Mutating an antibody Fv against a helix-turn-helix transcriptional regulator

The starting design was an antibody Fv that sat, mainly through its heavy chain, across several helices and a loop of a helix-turn-helix transcriptional regulator from the Terrabacteria group. All structures and outcomes here were computed, and none was measured in an assay.

Target sequence: MDQLAGGPMPGQTTIADTSATPIAPEDCPVRDVLNRIGDKWSVLVLNLLGDGSRRFTELRNDIDGISQRMLTVTLRGLERDGLLTRTVHPVVPPRVDYELTELGRSLSETISSLVAWAEENRPLIDRSRTVYDQSALESAS

Starting design: VH: QVQLVQSGAEVKKPGASVKVSCKASGYTLFHYRLHWVRQAPGQGLEWMGYILFGYSLKKYNEKFRGKATMTSDTSASTAYMELSSLRSDDTAVYYCARLLGRGSENGYWGQGTTVTVSS VL: DIVMTQSPSTLSASVGDRVTITCKASQDISNDLAWYQQKPGKAPKLLISDASKLQSGVPSRFSGSGSGTEFTLTISSLQPDDFATYFCQQYEDIPATFGQGTKLEIK

Binder residues carry H: or L: for the heavy or light chain, and target residues have no prefix. Numbering runs sequentially along each chain.

H:Phe30, H:Leu52, H:Tyr55 and H:Leu57 lay on a helical surface that included Leu44, Asn47, Leu48, Ser112 and Ala116. Beside it was a charged region, where H:Arg33 paired with Asp51, H:Arg102 with Glu58 and L:Glu92 with Arg55. Each round mutated the best design so far, called the parent sequence.

Round 1 tried H:T28N + L:I94T, at positions with no steady hold on the target. The pair was predicted to be beneficial and became the parent sequence. H:Asn28 grazed Glu109 and Ser112, and L:Thr94 just reached Glu58. Nearby, H:Phe30 picked up Val115, while H:His31 and H:Arg33 gained hydrogen bonds to the target backbone. Small polar side chains may have suited these acidic edges, though neither mutation was tested alone.

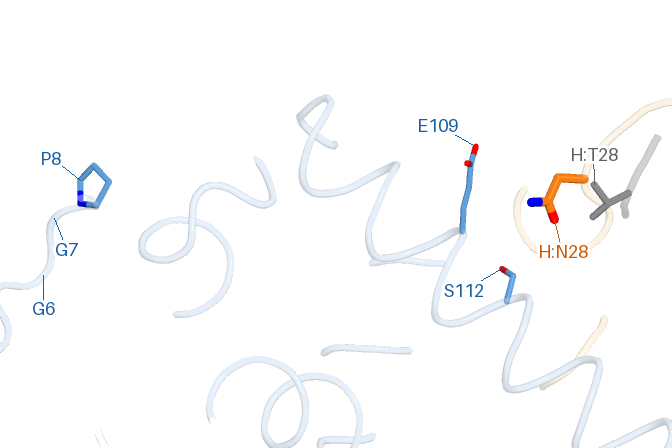
H:T28N near Glu109 and Ser112, with the old side chain in gray, the new one in orange and target residues in blue. Here and below, any dashes link polar atoms that lie close in one sampled model; the discussion ignores those that don't recur across predictions.

Round 2 made H:G101R, replacing a CDR-H3 glycine that had no consistent contact. It scored below the parent sequence and was dropped. The arginine lay against Arg54, so repulsion between positive charges probably outweighed the added packing.

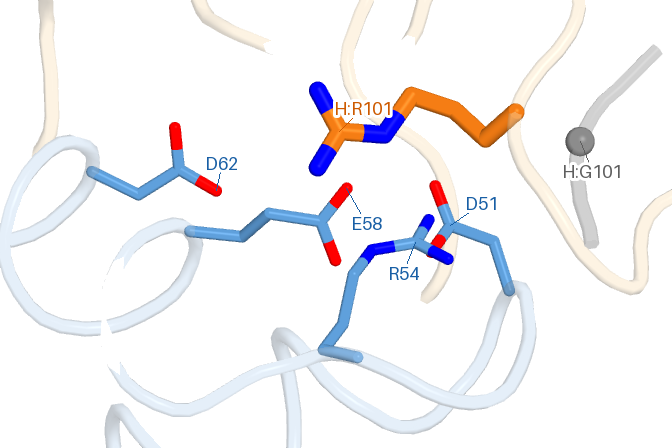
H:G101R with Asp51, Arg54, Glu58 and Asp62.

Round 3 combined H:G54L + H:Y55S in CDR-H2. The glycine had only brushed Val115 and Glu119, whereas the tyrosine covered Val43, Leu44, Asn47 and Val115. The change was predicted to be neutral and was not kept. H:Leu54 packed against Asn47, Ile111, Ser112 and Val115, and H:Ser55 hydrogen-bonded to Asn47. The leucine plausibly made up for the nonpolar surface lost with the ring.

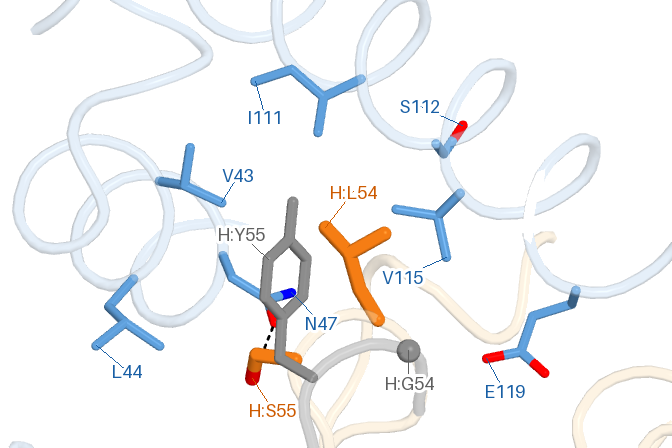
H:G54L + H:Y55S with Val43, Leu44, Asn47, Ile111 and Val115.

In round 4, H:F30V + H:Y55N replaced that same tyrosine and the CDR-H1 phenylalanine resting on Ser112, Val115 and Ala116. The predicted loss was large, and the pair was discarded. No reliable binding pose emerged, but removing both rings probably left too little to cover the helices.

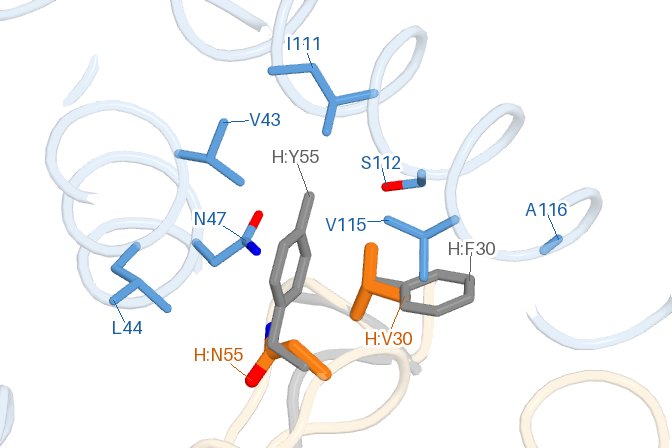
H:F30V + H:Y55N with Val43, Leu44, Val115 and Ala116.

Round 5 tested L:E92N in CDR-L3, where the glutamate formed salt bridges with Arg55 and Arg95. It was predicted to be harmless but no improvement, so the parent sequence stood. The asparagine hydrogen-bonded to Arg55, and neighbouring L:Asp93 took up a salt bridge with that arginine, which may have compensated for the missing charge.

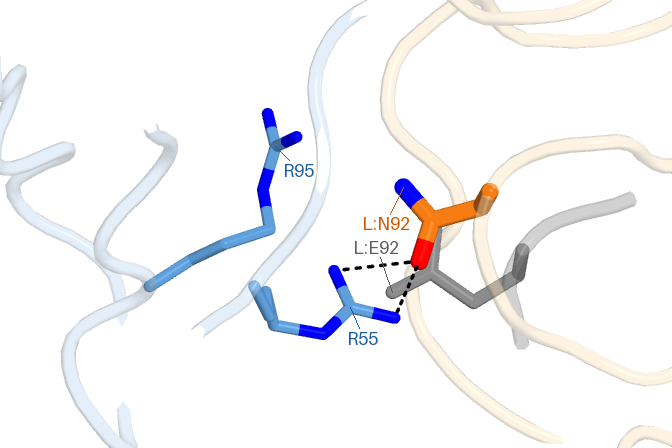
L:E92N with Arg55 and Arg95.

Round 6 made H:Y55R alone, exchanging the ring that lay over Val43, Leu44, Asn47 and Val115. Predicted affinity fell sharply, and the tyrosine stayed. Arginine made only glancing contact with the patch, and H:Leu57 lost Leu44. A flexible, charged side chain was apparently a poor cover for this largely nonpolar surface.

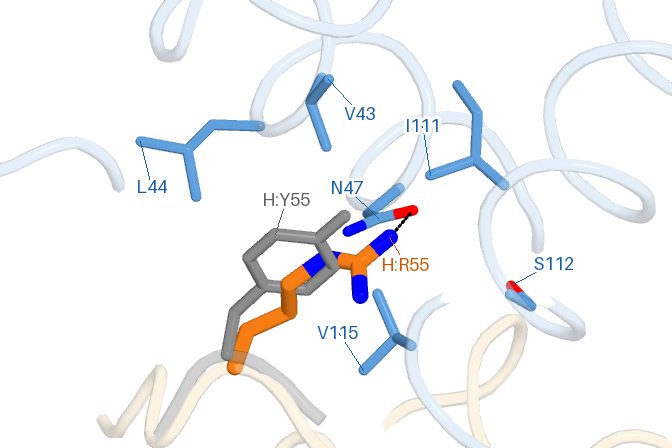
H:Y55R with Val43, Leu44, Asn47 and Val115.

Round 7 introduced H:L57I at a CDR-H2 leucine touching Leu44 and Leu48. This gave a predicted gain and was carried forward. Isoleucine packed against Leu48 and found no new partner, so the contacts did not explain the improvement.

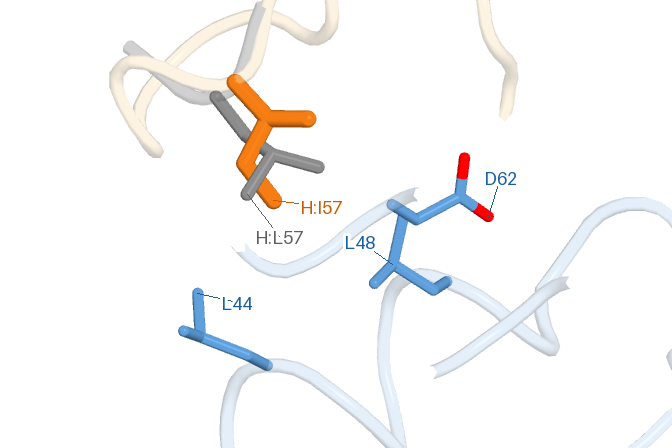
H:L57I with Leu44, Leu48 and Asp62.

Round 8 paired H:H31K + H:R102W. The histidine had packed against Gly50, Ser108 and Glu109 and hydrogen-bonded to Ser108 and Ser112, while the arginine bridged to Glu58 and Asp97. The variant scored far below the parent sequence and was rejected. It could not be placed on the target with confidence. Tryptophan cannot form those salt bridges and lysine lacks histidine's compact geometry, so either could have been responsible.

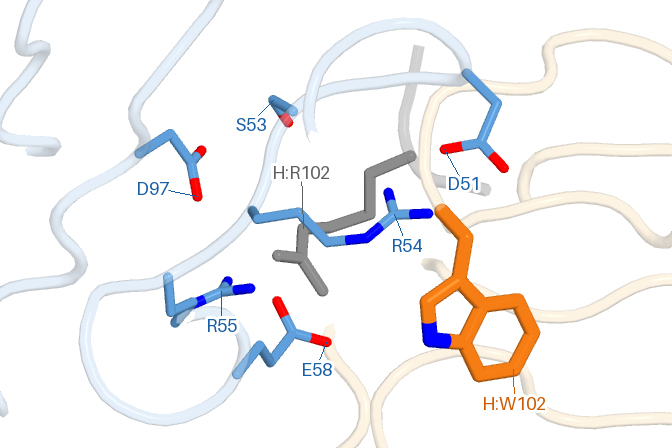
H:R102W, laid onto the earlier design's pose, with Ser53, Arg55, Glu58 and Asp97.

Round 9 tried H:L52Y + H:G54Y, where the leucine rested on Leu48 and the glycine skimmed Val115 and Glu119. The pair was predicted to be strongly deleterious and was set aside. With no dependable pose to inspect, crowding from the extra rings beside H:Tyr55 was only a possible explanation.

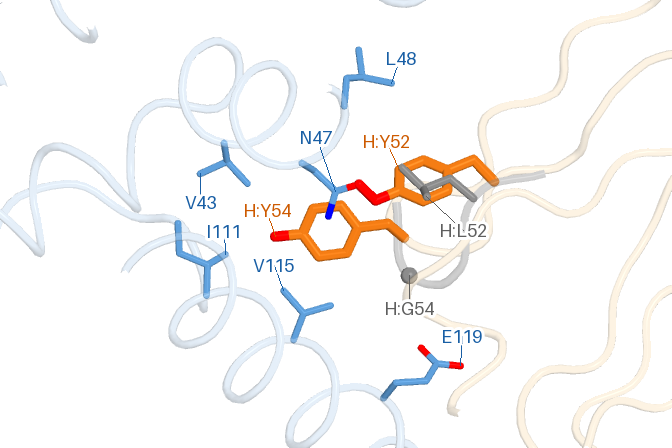
H:L52Y + H:G54Y with Asn47, Leu48, Val115 and Glu119.

Round 10 made H:G101R + H:R102K. The glycine lightly touched Asp51 and Arg54, and the arginine lay along Arg55 while pairing with Glu58 and Asp97. A large predicted loss left the parent sequence unchanged. H:Arg101 took over Glu58 but sat close to Arg54, while H:Lys102 kept the backbone bond to Ser53, reached neither acid and approached Arg95. Since the loss exceeded that from H:G101R alone, lysine was probably an inadequate substitute at H:102.

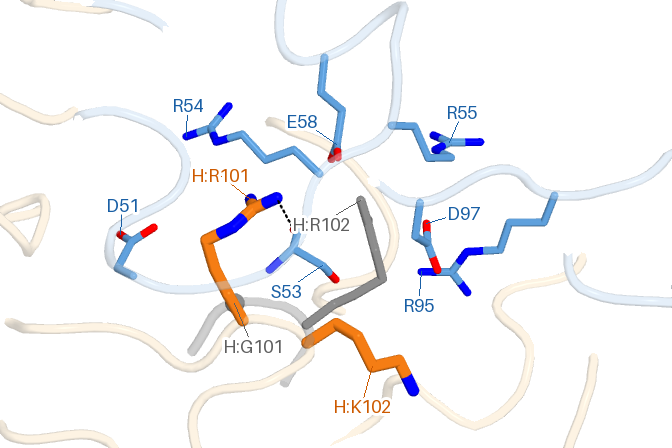
H:G101R + H:R102K with Arg54, Glu58, Arg95 and Asp97.

Round 11 applied H:G101R by itself to the parent sequence now carrying H:Ile57, with the glycine still at the fringe of Asp51 and Arg54. It was predicted to be harmful and was not retained. The arginine formed a salt bridge with Glu58, but this seemingly did not repay the cost of sitting beside Arg54. H:Lys59 also lost its contacts with Asp62 and Asp64.

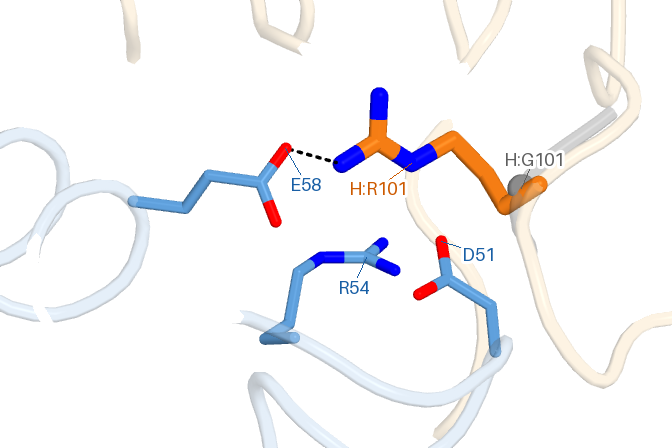
H:G101R with Asp51, Arg54 and Glu58.

Round 12 tested H:R33H + H:Y55I. The CDR-H1 arginine had bridged Asp51 and Asp62 and bonded to the Leu48 backbone, while the tyrosine covered its nonpolar patch and hydrogen-bonded to Asn47. Predicted affinity fell steeply, and neither mutation was kept. No trustworthy pose was found. The shorter, mostly uncharged histidine was unlikely to span those acids, and isoleucine may have covered less than the ring.

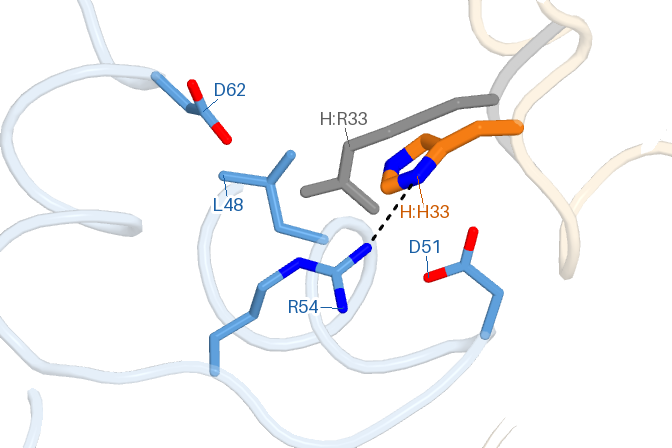
H:R33H with Leu48, Asp51, Arg54 and Asp62.

In round 13, H:Y32N + H:I57E changed residues that packed against Asp51 and Leu48, respectively. The variant scored far below the parent sequence and was dropped. Its placement was uncertain, but a carboxylate facing nonpolar Leu48 near acidic Asp62 would likely be costly, as might the loss of the H:Tyr32 ring.

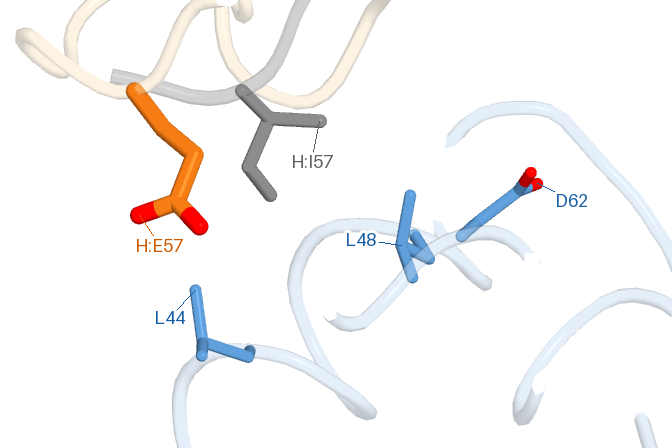
H:I57E with Leu44, Leu48 and Asp62.

Round 14 combined H:Y55F + L:E92D. The tyrosine lay on the helical patch with its hydrogen bond to Asn47, and the glutamate paired with Arg55. The pair was predicted to be helpful and entered the parent sequence. H:Phe55 retained the packing on Val43, Leu44, Asn47 and Val115 without that bond. L:Asp92 bridged both Arg55 and Arg95, and L:Thr94 gained a hydrogen bond to Glu58. The hydroxyl therefore looked dispensable and the shorter acid well placed, although their contributions could not be separated.

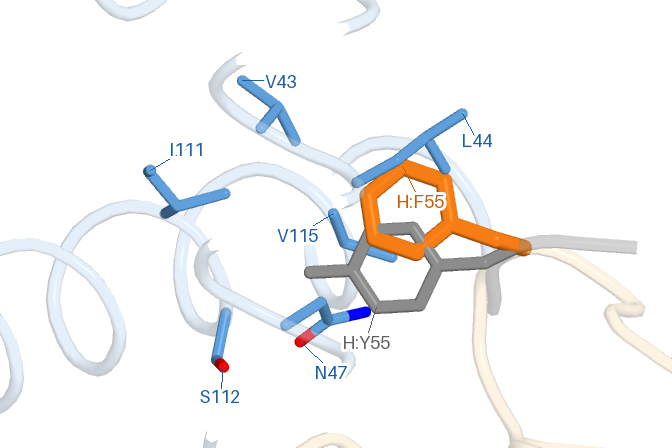
H:Y55F with Val43, Leu44, Asn47 and Val115.

Round 15 made H:F30L + H:G101M, replacing the ring on Ser112, Val115 and Ala116 and the glycine that grazed Asp51. The result was a predicted loss, so both were discarded. Leucine no longer reached Ala116, and methionine leaned on Arg54. Reduced helix coverage, unwelcome bulk at H:101 or both could have accounted for it.

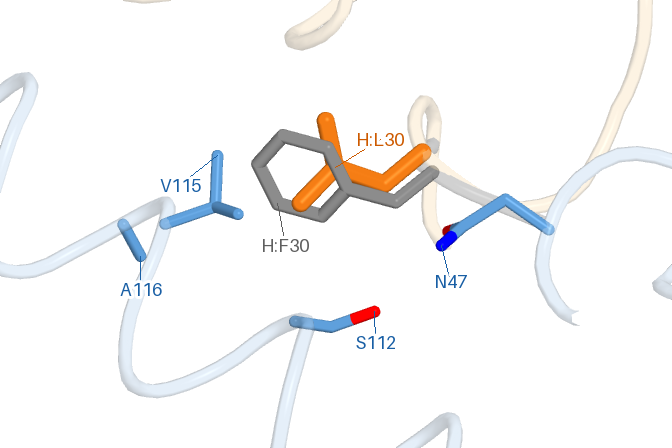
H:F30L with Asn47, Ser112, Val115 and Ala116.

Round 16 tried H:R33A + H:G101R. H:Arg33 had paired with Asp51 and Asp62 while lying near Arg54, and the glycine scarcely met Asp51. The combination was predicted to be neutral and was not adopted. Alanine kept only the backbone bond to Asp51, while H:Arg101 packed against Asp51 and Arg54, bonded to the Ser53 backbone and paired with Glu58. Because H:G101R alone had been unfavorable, this suggested that the region around Arg54 accepted an arginine from either position more readily than from both.

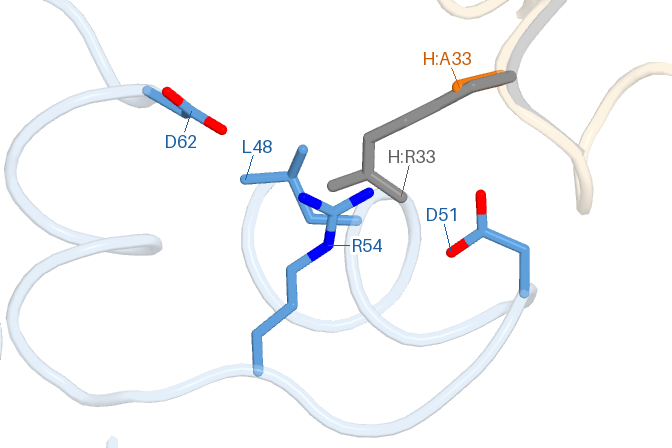
H:R33A with Leu48, Asp51, Arg54 and Asp62.

Round 17 tested H:F55Y + L:S30D. The phenylalanine covered the Val43 and Leu44 patch, and the CDR-L1 serine made marginal contact with Arg95. Predicted affinity fell, and the parent sequence stood. Tyrosine restored the hydrogen bond to Asn47, while the aspartate still hardly reached Arg95. This was consistent with a preference for phenylalanine, though the added acid could also have been the cause.

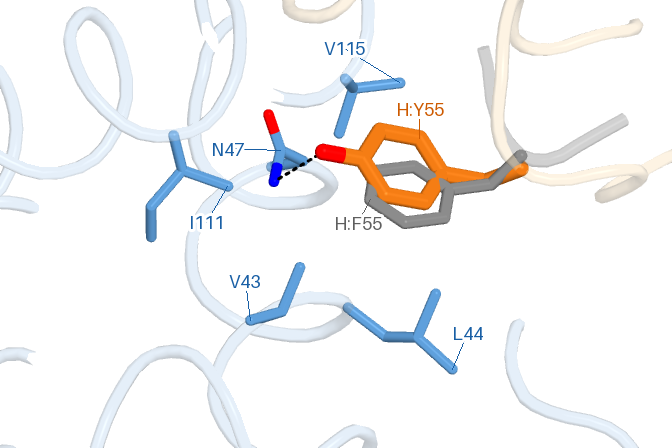
H:F55Y with Val43, Leu44, Asn47 and Val115.

The best design overall came from round 14 and carried H:T28N + H:Y55F + H:L57I + L:E92D + L:I94T. It scored far above the start in predicted binding, with moderate confidence in the modelled interface.

Final design: VH: QVQLVQSGAEVKKPGASVKVSCKASGYNLFHYRLHWVRQAPGQGLEWMGYILFGFSIKKYNEKFRGKATMTSDTSASTAYMELSSLRSDDTAVYYCARLLGRGSENGYWGQGTTVTVSS VL: DIVMTQSPSTLSASVGDRVTITCKASQDISNDLAWYQQKPGKAPKLLISDASKLQSGVPSRFSGSGSGTEFTLTISSLQPDDFATYFCQQYDDTPATFGQGTKLEIK

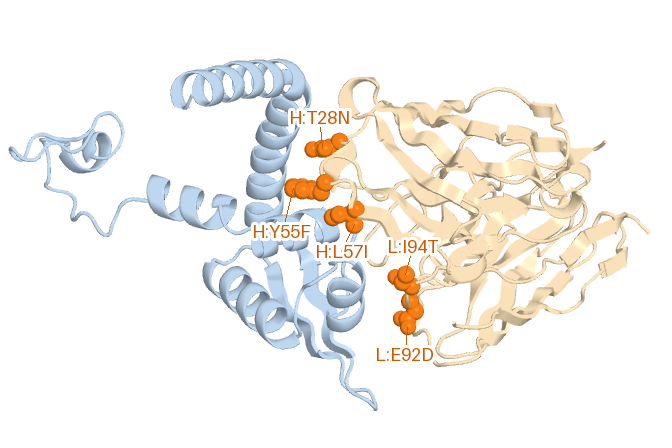
The final complex, with the target in pale blue, the binder in pale orange and side chains that differ from the start as orange spheres.

On this target's helices, the predictions favored broad nonpolar coverage: H:Phe30 over Val115 and Ala116, H:Phe55 over Val43 and Leu44, and aliphatic H:Leu52 and H:Ile57 against Leu48. Around the charged loop, they favored keeping H:Arg33 for Asp51 and Asp62 and H:Arg102 for Glu58 and Asp97, supported by H:Tyr32 on Asp51 and by H:His31 bonding to the nearby helical serines. Short acidic or polar residues suited the rim, with L:Asp92 facing Arg55 and Arg95 and L:Thr94 facing Glu58.

The predictions argued against a charged side chain on the nonpolar patch, removing its rings without replacement packing, and adding tyrosines at H:52 and H:54 together. They also favored leaving H:101 as glycine, and in particular avoiding another arginine beside Arg54 while H:Arg33 was present.